The target was a DUF1653 domain-containing protein.

Target sequence: MTVQPGLYRHYKGAEYRVLGVVRHSESEEELVLYQALYGDFGLWVRPLAMFAESVEVDGRRMPRFALIRVETPAFPAI

Starting nanobody, numbered sequentially along the chain: QWQLVESGGGLVQAGGSLRLSCTASGFTFSTYFMGWYRQTAGNEREWVALISGRGYAFYADSVKGRFTISRDNAKNTVYLQMNSLKPEDTAVYYCTADKDPARYDKDYMYWGQGTPVTVSS

Co-folded model of the target and the binder:
């Protein structure tokens, strides 16, 4: 599972910018660092597997977050 | 108990316009993301537009530039202005309400009953 930095659309329509993947300091769990492109433009983390998974909506499988375009990484990839 | 009531659907000729409305109750409207989906006969529902509580709007590529989503938080109402309508826009349109998708990984989406739109050639 690979998560590229860039612009993504959540399956409900909202857009997010992935800045990169980070690790939790104690558990070492990989977390996707992303910015909401609305509201206060908050920074959030979500487990990598959950970010990258497919969901089922009305019988149709689709990505939870669909890549719109790849962008230059904000920092070196791990 | 929450409620979403759509109105404004109908029959319109290609190139025409319609404005859909959806009035909400039973939840804190201003904090919810409001949206529109549509369903053509024999197909799954497809996302059309979404608007955040503060008014940031997002559109499916197929409607971008022709449709405008807006909201009036004082009236607990979301709108979809549909311009330059095409026969392909013929569908039942559903109003939706959801919590902020950045923060919640499993939310229940509230769905209206739908309002039919028919665009004739």
């Amino acid at each position: 599972m690979t998560v590229q930095p860039g612009l993504y659309r959540h399956y409900k329509g909202a857009e997010y910018r992935v800045l990169g993947v980070v690790r939790h300091s104690e558990s070492e769990e990989e977390l996707v660092l992303y910015q909401a492109l609305y509201g206060d433009f908050g920074l959030w983390v979500r487990p990598l597997a959950m970010f990258a998974e497919s969901v089922e909506v009305d019988g149709r499988r689709m990505p939870r977050f669909a890549l719109i375009r790849v962008e230059t990484p904000a920092f070196p990839a791990i | 108990q929450w409620q979403l009531v759509e109105s404004g659907g109908g029959l319109v000729q290609a190139g025409g316009s319609l404005r859909l409305s959806c009035t909400a109750s039973g939840f804190t409207f201003s904090t919810y993301f409001m949206g529109w989906y549509r369903q053509t006969a024999g197909n799954e529902r497809e996302w059309v537009a979404l608007i955040s509580g503060r008014g940031y709007a997002f559109y499916a590529d197929s409607v971008k530039g022709r449709f405008t989503i807006s909201r009036d938080n004082a009236k607990n109402t979301v709108y979809l202005q549909m311009n330059s309508l095409k026969p392909e826009d013929t569908a039942v349109y559903y109003c939706t309400a959801d919590k902020d998708p950045a923060r919640y990984d499993k939310d229940y989406m509230y769905w209206g009953q739908g309002t039919p739109v028919t665009v004739s050639s």

All structures and effects on binding described here were predicted by computation, and none was measured in the laboratory.

## Step 1: Y56V and D105T

Computed binding went down when Y56V in CDR2 was combined with D105T in CDR3. In the starting nanobody, Tyr56 lay against the target's Tyr38, Gly39 and Phe41, while Asp105 touched target Met50 and made a backbone hydrogen bond to Arg64. The variant could not be placed reliably on the target, so its contacts offered no explanation. The starting design remained the parent sequence.

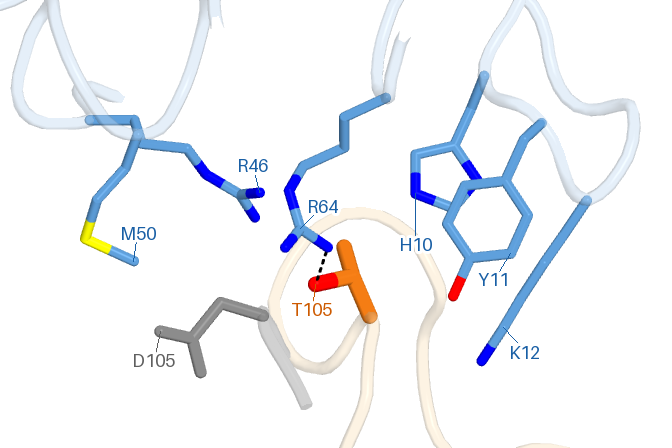
D105T near target Arg46, Met50 and Arg64, with the old side chain in gray, the new one in orange and target residues in blue. The close-ups each come from a single predicted structure, whose polar contacts are dashed; the description keeps to bonds found in a majority of the models.

## Step 2: R103Y and Y104W

The CDR3 substitutions R103Y and Y104W were predicted to diminish binding. Binder Arg103 had rested on target Trp44, whereas Tyr104 only grazed target Arg46. Arginine often pairs well with a tryptophan ring, and that pairing may have been missed, but no dependable model of the new complex emerged. Both substitutions were dropped.

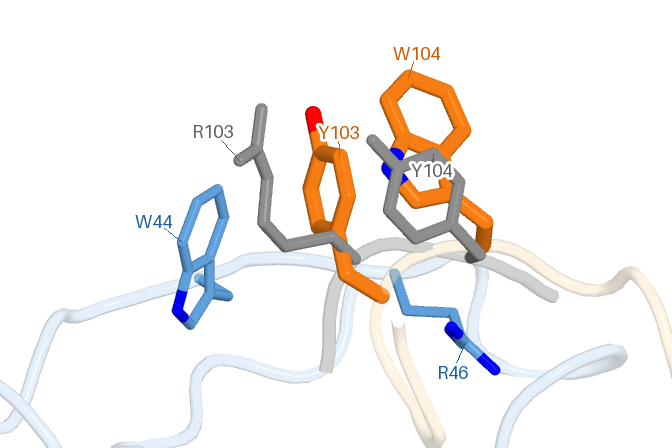
R103Y and Y104W beside target Trp44 and Arg46.

## Step 3: R54N and D105T

Together, R54N and D105T outperformed the parent sequence in silico by a wide margin. In CDR2, Arg54 had only brushed target Gly39 and Asp40, but the shorter Asn54 formed a hydrogen bond to the Gly39 backbone. Binder Thr105 lost the backbone hydrogen bond to target Arg64 and sat loosely by Arg46, Met50 and Arg64. Framework Arg45 also ceased to pack against target Asp58.

The new hydrogen bond was a plausible contributor, although neither substitution was tested alone. Since D105T had also appeared in step 1, the outcome evidently depended on what accompanied it. This variant became the parent sequence.

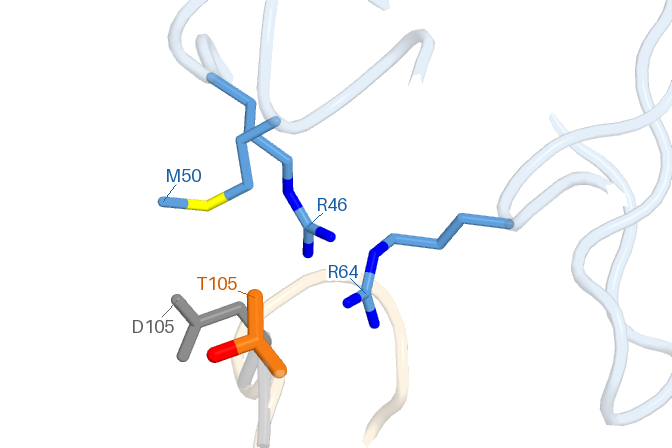
D105T with target Arg46, Met50 and Arg64.

## Step 4: L50K and S52I

With L50K and S52I in CDR2, computed binding fell sharply. Binder Leu50 had covered target Gly13 and Ala14, and Ser52 had sat against target Tyr38. The variant had no trustworthy bound arrangement and was discarded. Lysine may have brought a charge onto a small nonpolar patch, or the branched isoleucine may have crowded the tyrosine.

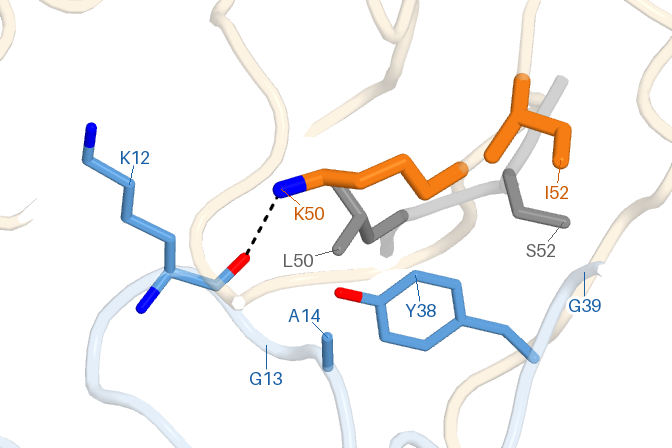
L50K and S52I near target Gly13, Ala14 and Tyr38.

## Step 5: Y56L and T105E

The pair Y56L and T105E was expected to hurt binding severely. In the parent sequence, Tyr56 met the rings of target Tyr38 and Phe41, and Thr105 lightly touched target Arg46, Met50 and Arg64. The new contacts were too uncertain to read, and the pair was not kept. Both aliphatic replacements of Tyr56 had now appeared in poorer variants, suggesting a preference for a ring, though each came with a change at position 105.

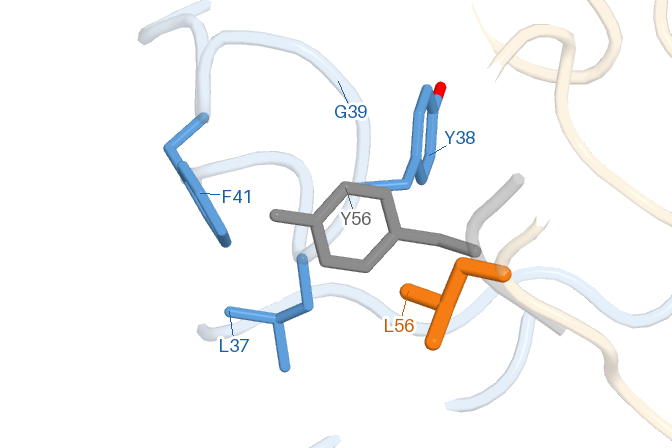
Y56L beside target Leu37, Tyr38, Gly39 and Phe41.

## Step 6: R103L and T105W

A variant carrying R103L and T105W underperformed in silico. Binder Leu103 still lay on target Trp44, as arginine had, but Trp105 made no lasting contact where threonine had made light ones. A new hydrogen bond from binder Asp107 to target Tyr11 was not enough to compensate. The bulky indole may have found no place to settle, and the parent sequence was retained.

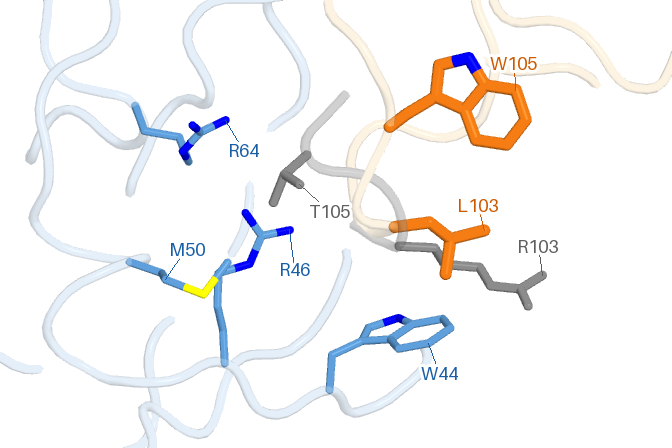
R103L and T105W with target Trp44, Arg46, Met50 and Arg64.

## Step 7: N54D and M109A

The substitutions N54D and M109A were predicted to boost binding. Both reduced direct contact: binder Asp54 only skimmed target Gly39, without the hydrogen bond of Asn54, and Ala109 scarcely reached target Lys12, against which Met109 had packed. Elsewhere, binder Thr105 gained a backbone hydrogen bond to target Arg64.

These contacts did not fully explain the gain. A smaller residue at position 109 may have let CDR3 settle more favorably, but its effect could not be separated from that of N54D. Both were carried forward into the new parent sequence.

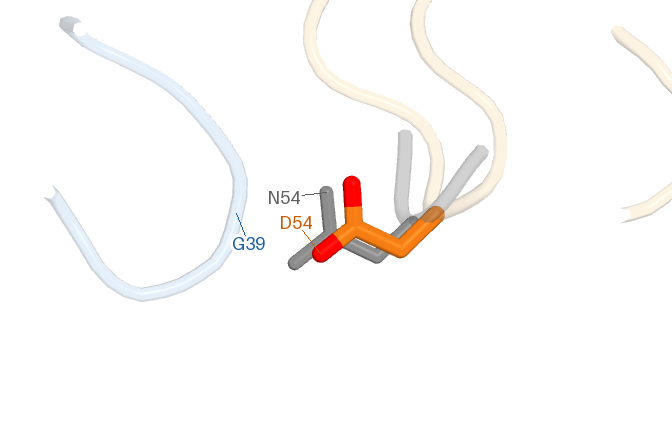
N54D next to target Gly39.

## Step 8: F33M and D100L

Computed binding dropped steeply with F33M and D100L. In CDR1, Met33 preserved the contact of Phe33 with target Tyr38 and added one with Ala14. In CDR3, however, Asp100 had both touched and hydrogen-bonded to Tyr38, and Leu100 held no steady contact. Binder Ala102 also lost its backbone hydrogen bond to Tyr38 and its contact with target Trp44. A leucine side chain cannot accept a hydrogen bond, which may have loosened this part of the loop. The variant was set aside.

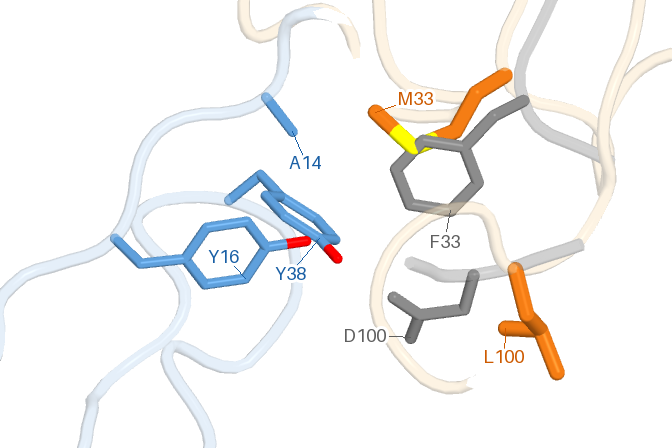
F33M and D100L around target Ala14, Tyr16 and Tyr38.

## Step 9: S52K and D100E

Introducing S52K with D100E was predicted to diminish binding greatly. Binder Ser52 and Asp100 had both contacted target Tyr38, the latter also through a hydrogen bond. Glutamate preserved the charge, but both replacements were longer, so limited room around the tyrosine was a possible cause. No reliable complex was obtained to check this, and neither substitution was adopted.

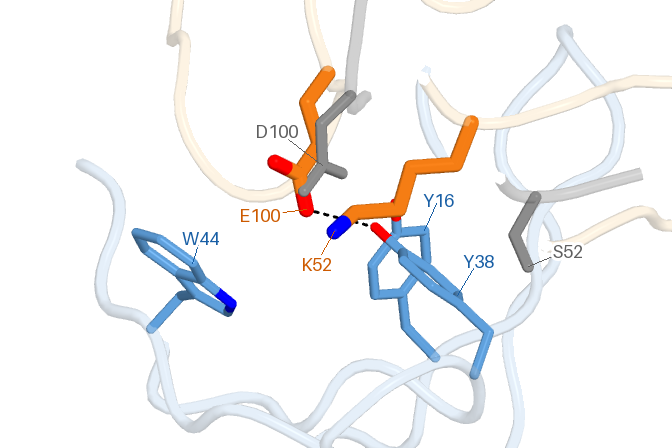
D100E and S52K with target Tyr16, Tyr38 and Trp44.

## Step 10: A102G and Y104S

Trimming two CDR3 side chains through A102G and Y104S was expected to hurt binding. The backbone of binder Ala102 had hydrogen-bonded to target Tyr16, Tyr34, Tyr38 and Arg46. Gly102 lost the bond to Tyr38, along with the packing against target Tyr16 and Trp44, while binder Ser104 remained as marginal to Arg46 as tyrosine had been.

Binder Asp100 also let go of Tyr38, and Pro101 exchanged its packing against target His10 for a backbone hydrogen bond. The alanine methyl probably helped both to fill space and to restrain the loop. The parent sequence was unchanged.

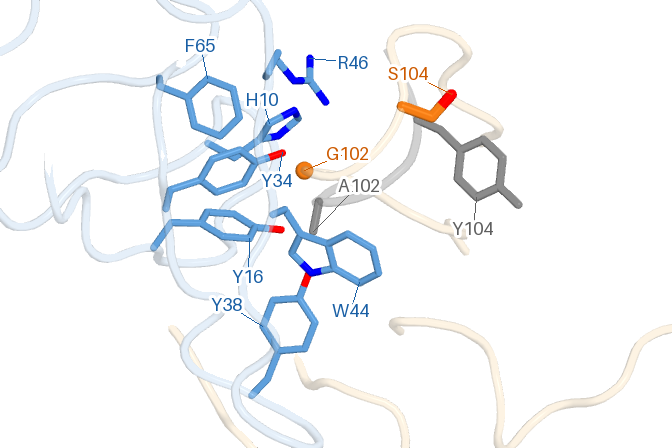
A102G and Y104S among target Tyr16, Tyr34, Tyr38, Trp44 and Arg46.

## Step 11: F58V and P101Q

The combination of F58V and P101Q underperformed badly in silico. Binder Phe58 had spanned target Gly13, Ala14, Glu15 and Tyr38, while Pro101 leaned on target His10 and made a backbone hydrogen bond to Arg46. Valine would cover less surface and glutamine would remove the rigidity of proline, but the variant's position on the target was too uncertain to confirm either idea. It was not taken further.

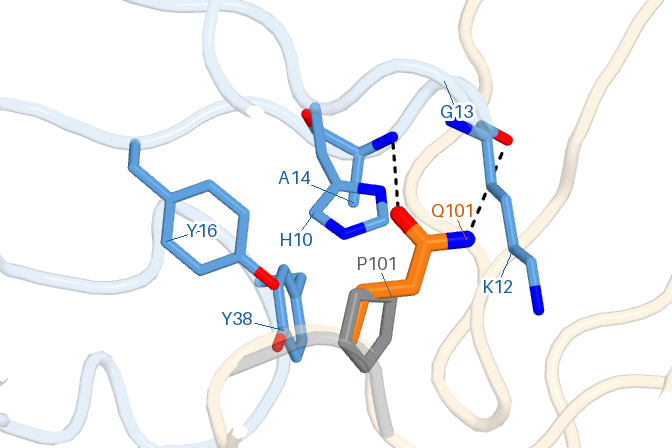
P101Q near target His10, Lys12, Ala14 and Tyr16.

## Step 12: S52D and T105D

Computed binding went down with S52D and T105D. Binder Asp52 kept the serine's contact with target Tyr38 and added a hydrogen bond to the Gly39 backbone. Binder Asp105 retained the contact with target Met50 and the backbone bond to Arg64, but lacked the packing that Thr105 now made against Arg46 and Arg64.

Binder Tyr56 also reached target Gly39, and Asp107 hydrogen-bonded to target Tyr11. The contacts thus gave no clear explanation, although the cost of removing water from two more carboxylates may have outweighed the gains. Neither aspartate was kept.

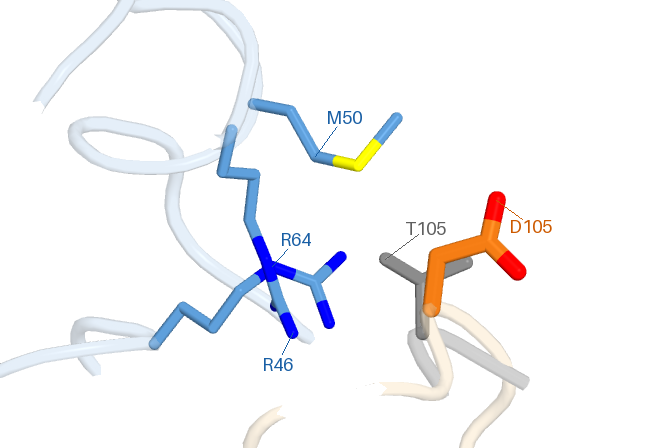
T105D beside target Arg46, Met50 and Arg64.

## Step 13: D98G and A102E

A large fall in computed binding followed D98G and A102E. Binder Gly98 lost the salt bridge and packing of Asp98 with target Lys12. Binder Glu102 contacted target Tyr16 and Tyr34, hydrogen-bonded to Tyr34 and formed a salt bridge with Arg46, but the alanine's backbone hydrogen bonds were gone.

Framework Trp47 separated from Lys12 and Glu44 from target Asp58, although binder Tyr59 and Pro101 gained contacts with target Arg9 and Lys12, respectively. These scattered changes suggested that the nanobody had shifted, at a cost the new salt bridge did not repay. The parent sequence stood.

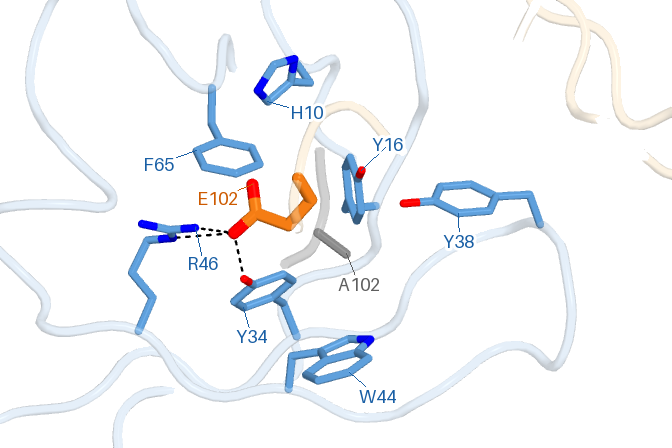
A102E among target Tyr16, Tyr34, Tyr38, Trp44 and Arg46.

## Step 14: Y104S and T105P

Pairing Y104S with T105P was expected to hurt binding considerably. Binder residue 104 again stayed at the edge of target Arg46, but Pro105 lost all the threonine's contacts with target Arg46, Met50 and Arg64. Also lost were the salt bridge from binder Asp107 to target Lys12 and the packing of binder Glu44 and Ser52 against target Asp58 and Tyr38, respectively. Proline restricts the backbone and may have reshaped CDR3. The pair was discarded.

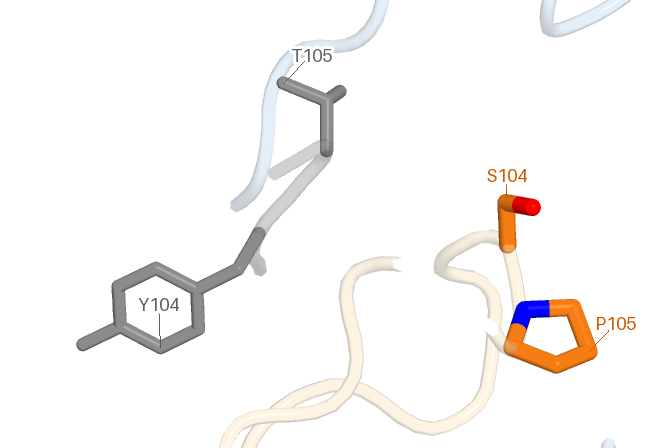
T105P and Y104S, with the old binder laid onto the new pose and no target residue close enough to be drawn.

## Step 15: D98I and D107Y

The substitutions D98I and D107Y were predicted to diminish binding. Both binder aspartates had formed salt bridges with target Lys12. Ile98 still packed against that lysine, while Tyr107 only brushed target His10, Tyr11 and Lys12. Binder Tyr37 and Tyr56 gained contacts with target Lys12 and Gly39, respectively, but packing apparently could not replace charge pairing. Neither change was retained.

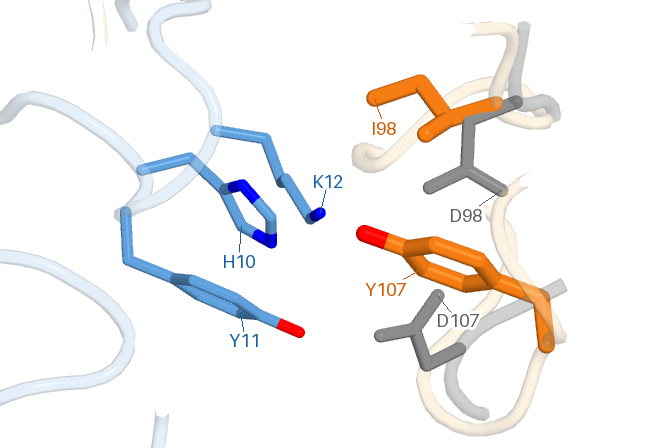
D107Y and D98I with target His10, Tyr11 and Lys12.

## Step 16: P101Y and A102L

With P101Y and A102L, the nanobody underperformed the parent sequence in silico. Binder Tyr101 extended from target His10 to Lys12 and Ala14 but lost the proline's backbone hydrogen bond to Arg46. Binder Leu102 lay against target Tyr16, Tyr34 and Trp44, yet kept only the backbone bond to Arg46. Binder Asp100 stopped packing against target Tyr38, while Tyr59 gained a backbone bond to target Arg9. The larger side chains seemed to hold the loop backbone away from its partners, and they were not kept.

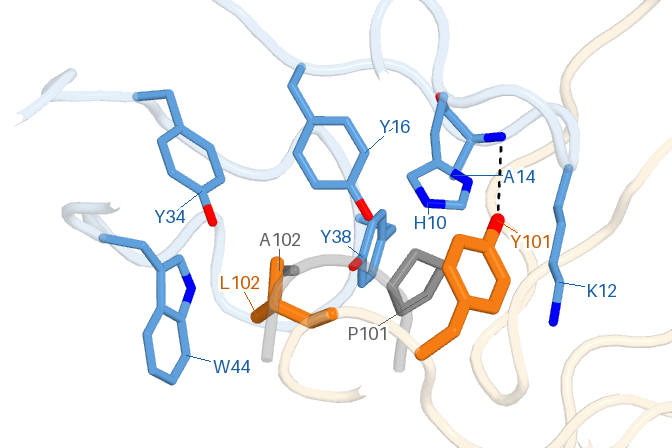
A102L and P101Y near target His10, Lys12, Tyr16, Tyr34 and Trp44.

## What the predictions favored

The best design came from step 7. It differed from the start by R54D, D105T and M109A, and far outperformed it in silico, with a confidently modelled interface.

Final sequence: QWQLVESGGGLVQAGGSLRLSCTASGFTFSTYFMGWYRQTAGNEREWVALISGDGYAFYADSVKGRFTISRDNAKNTVYLQMNSLKPEDTAVYYCTADKDPARYTKDYAYWGQGTPVTVSS

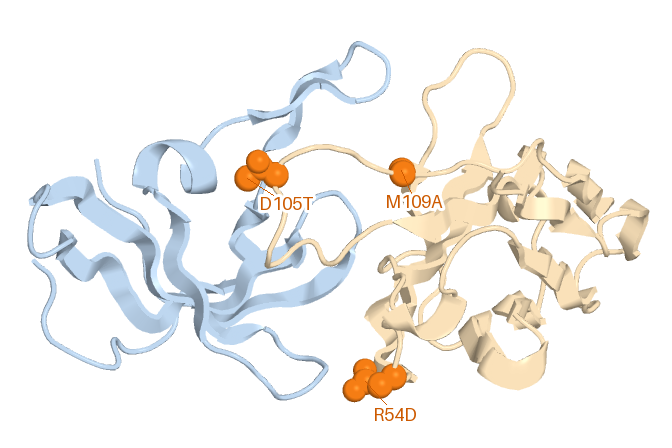
The whole final complex, with the target in pale blue, the binder in pale orange and the side chains that differ from the start as orange spheres.

Because substitutions came in pairs, preferences at single positions remained inferences. The predictions favored a compact Pro101 and Ala102 in CDR3, whose backbone bonded to target Tyr16, Tyr34, Tyr38 and Arg46, with binder Arg103 resting on target Trp44. Around target Tyr38, they favored short polar side chains at binder positions 52 and 100 and aromatic rings at 33, 56 and 58. Binder Trp47, Leu50 and Phe58 supplied hydrophobic cover around target Gly13, while the acidic Asp98 and Asp107 paired with target Lys12.

The predicted gains came from smaller residues at binder positions 54 and 109, together with threonine at 105. The changes to avoid were those that removed the acids around target Lys12, lengthened the short side chains beside target Tyr38 or stripped away the rings near it, put proline or a large residue at binder position 105, or traded the backbone hydrogen bonds of positions 101 and 102 for extra side-chain contact.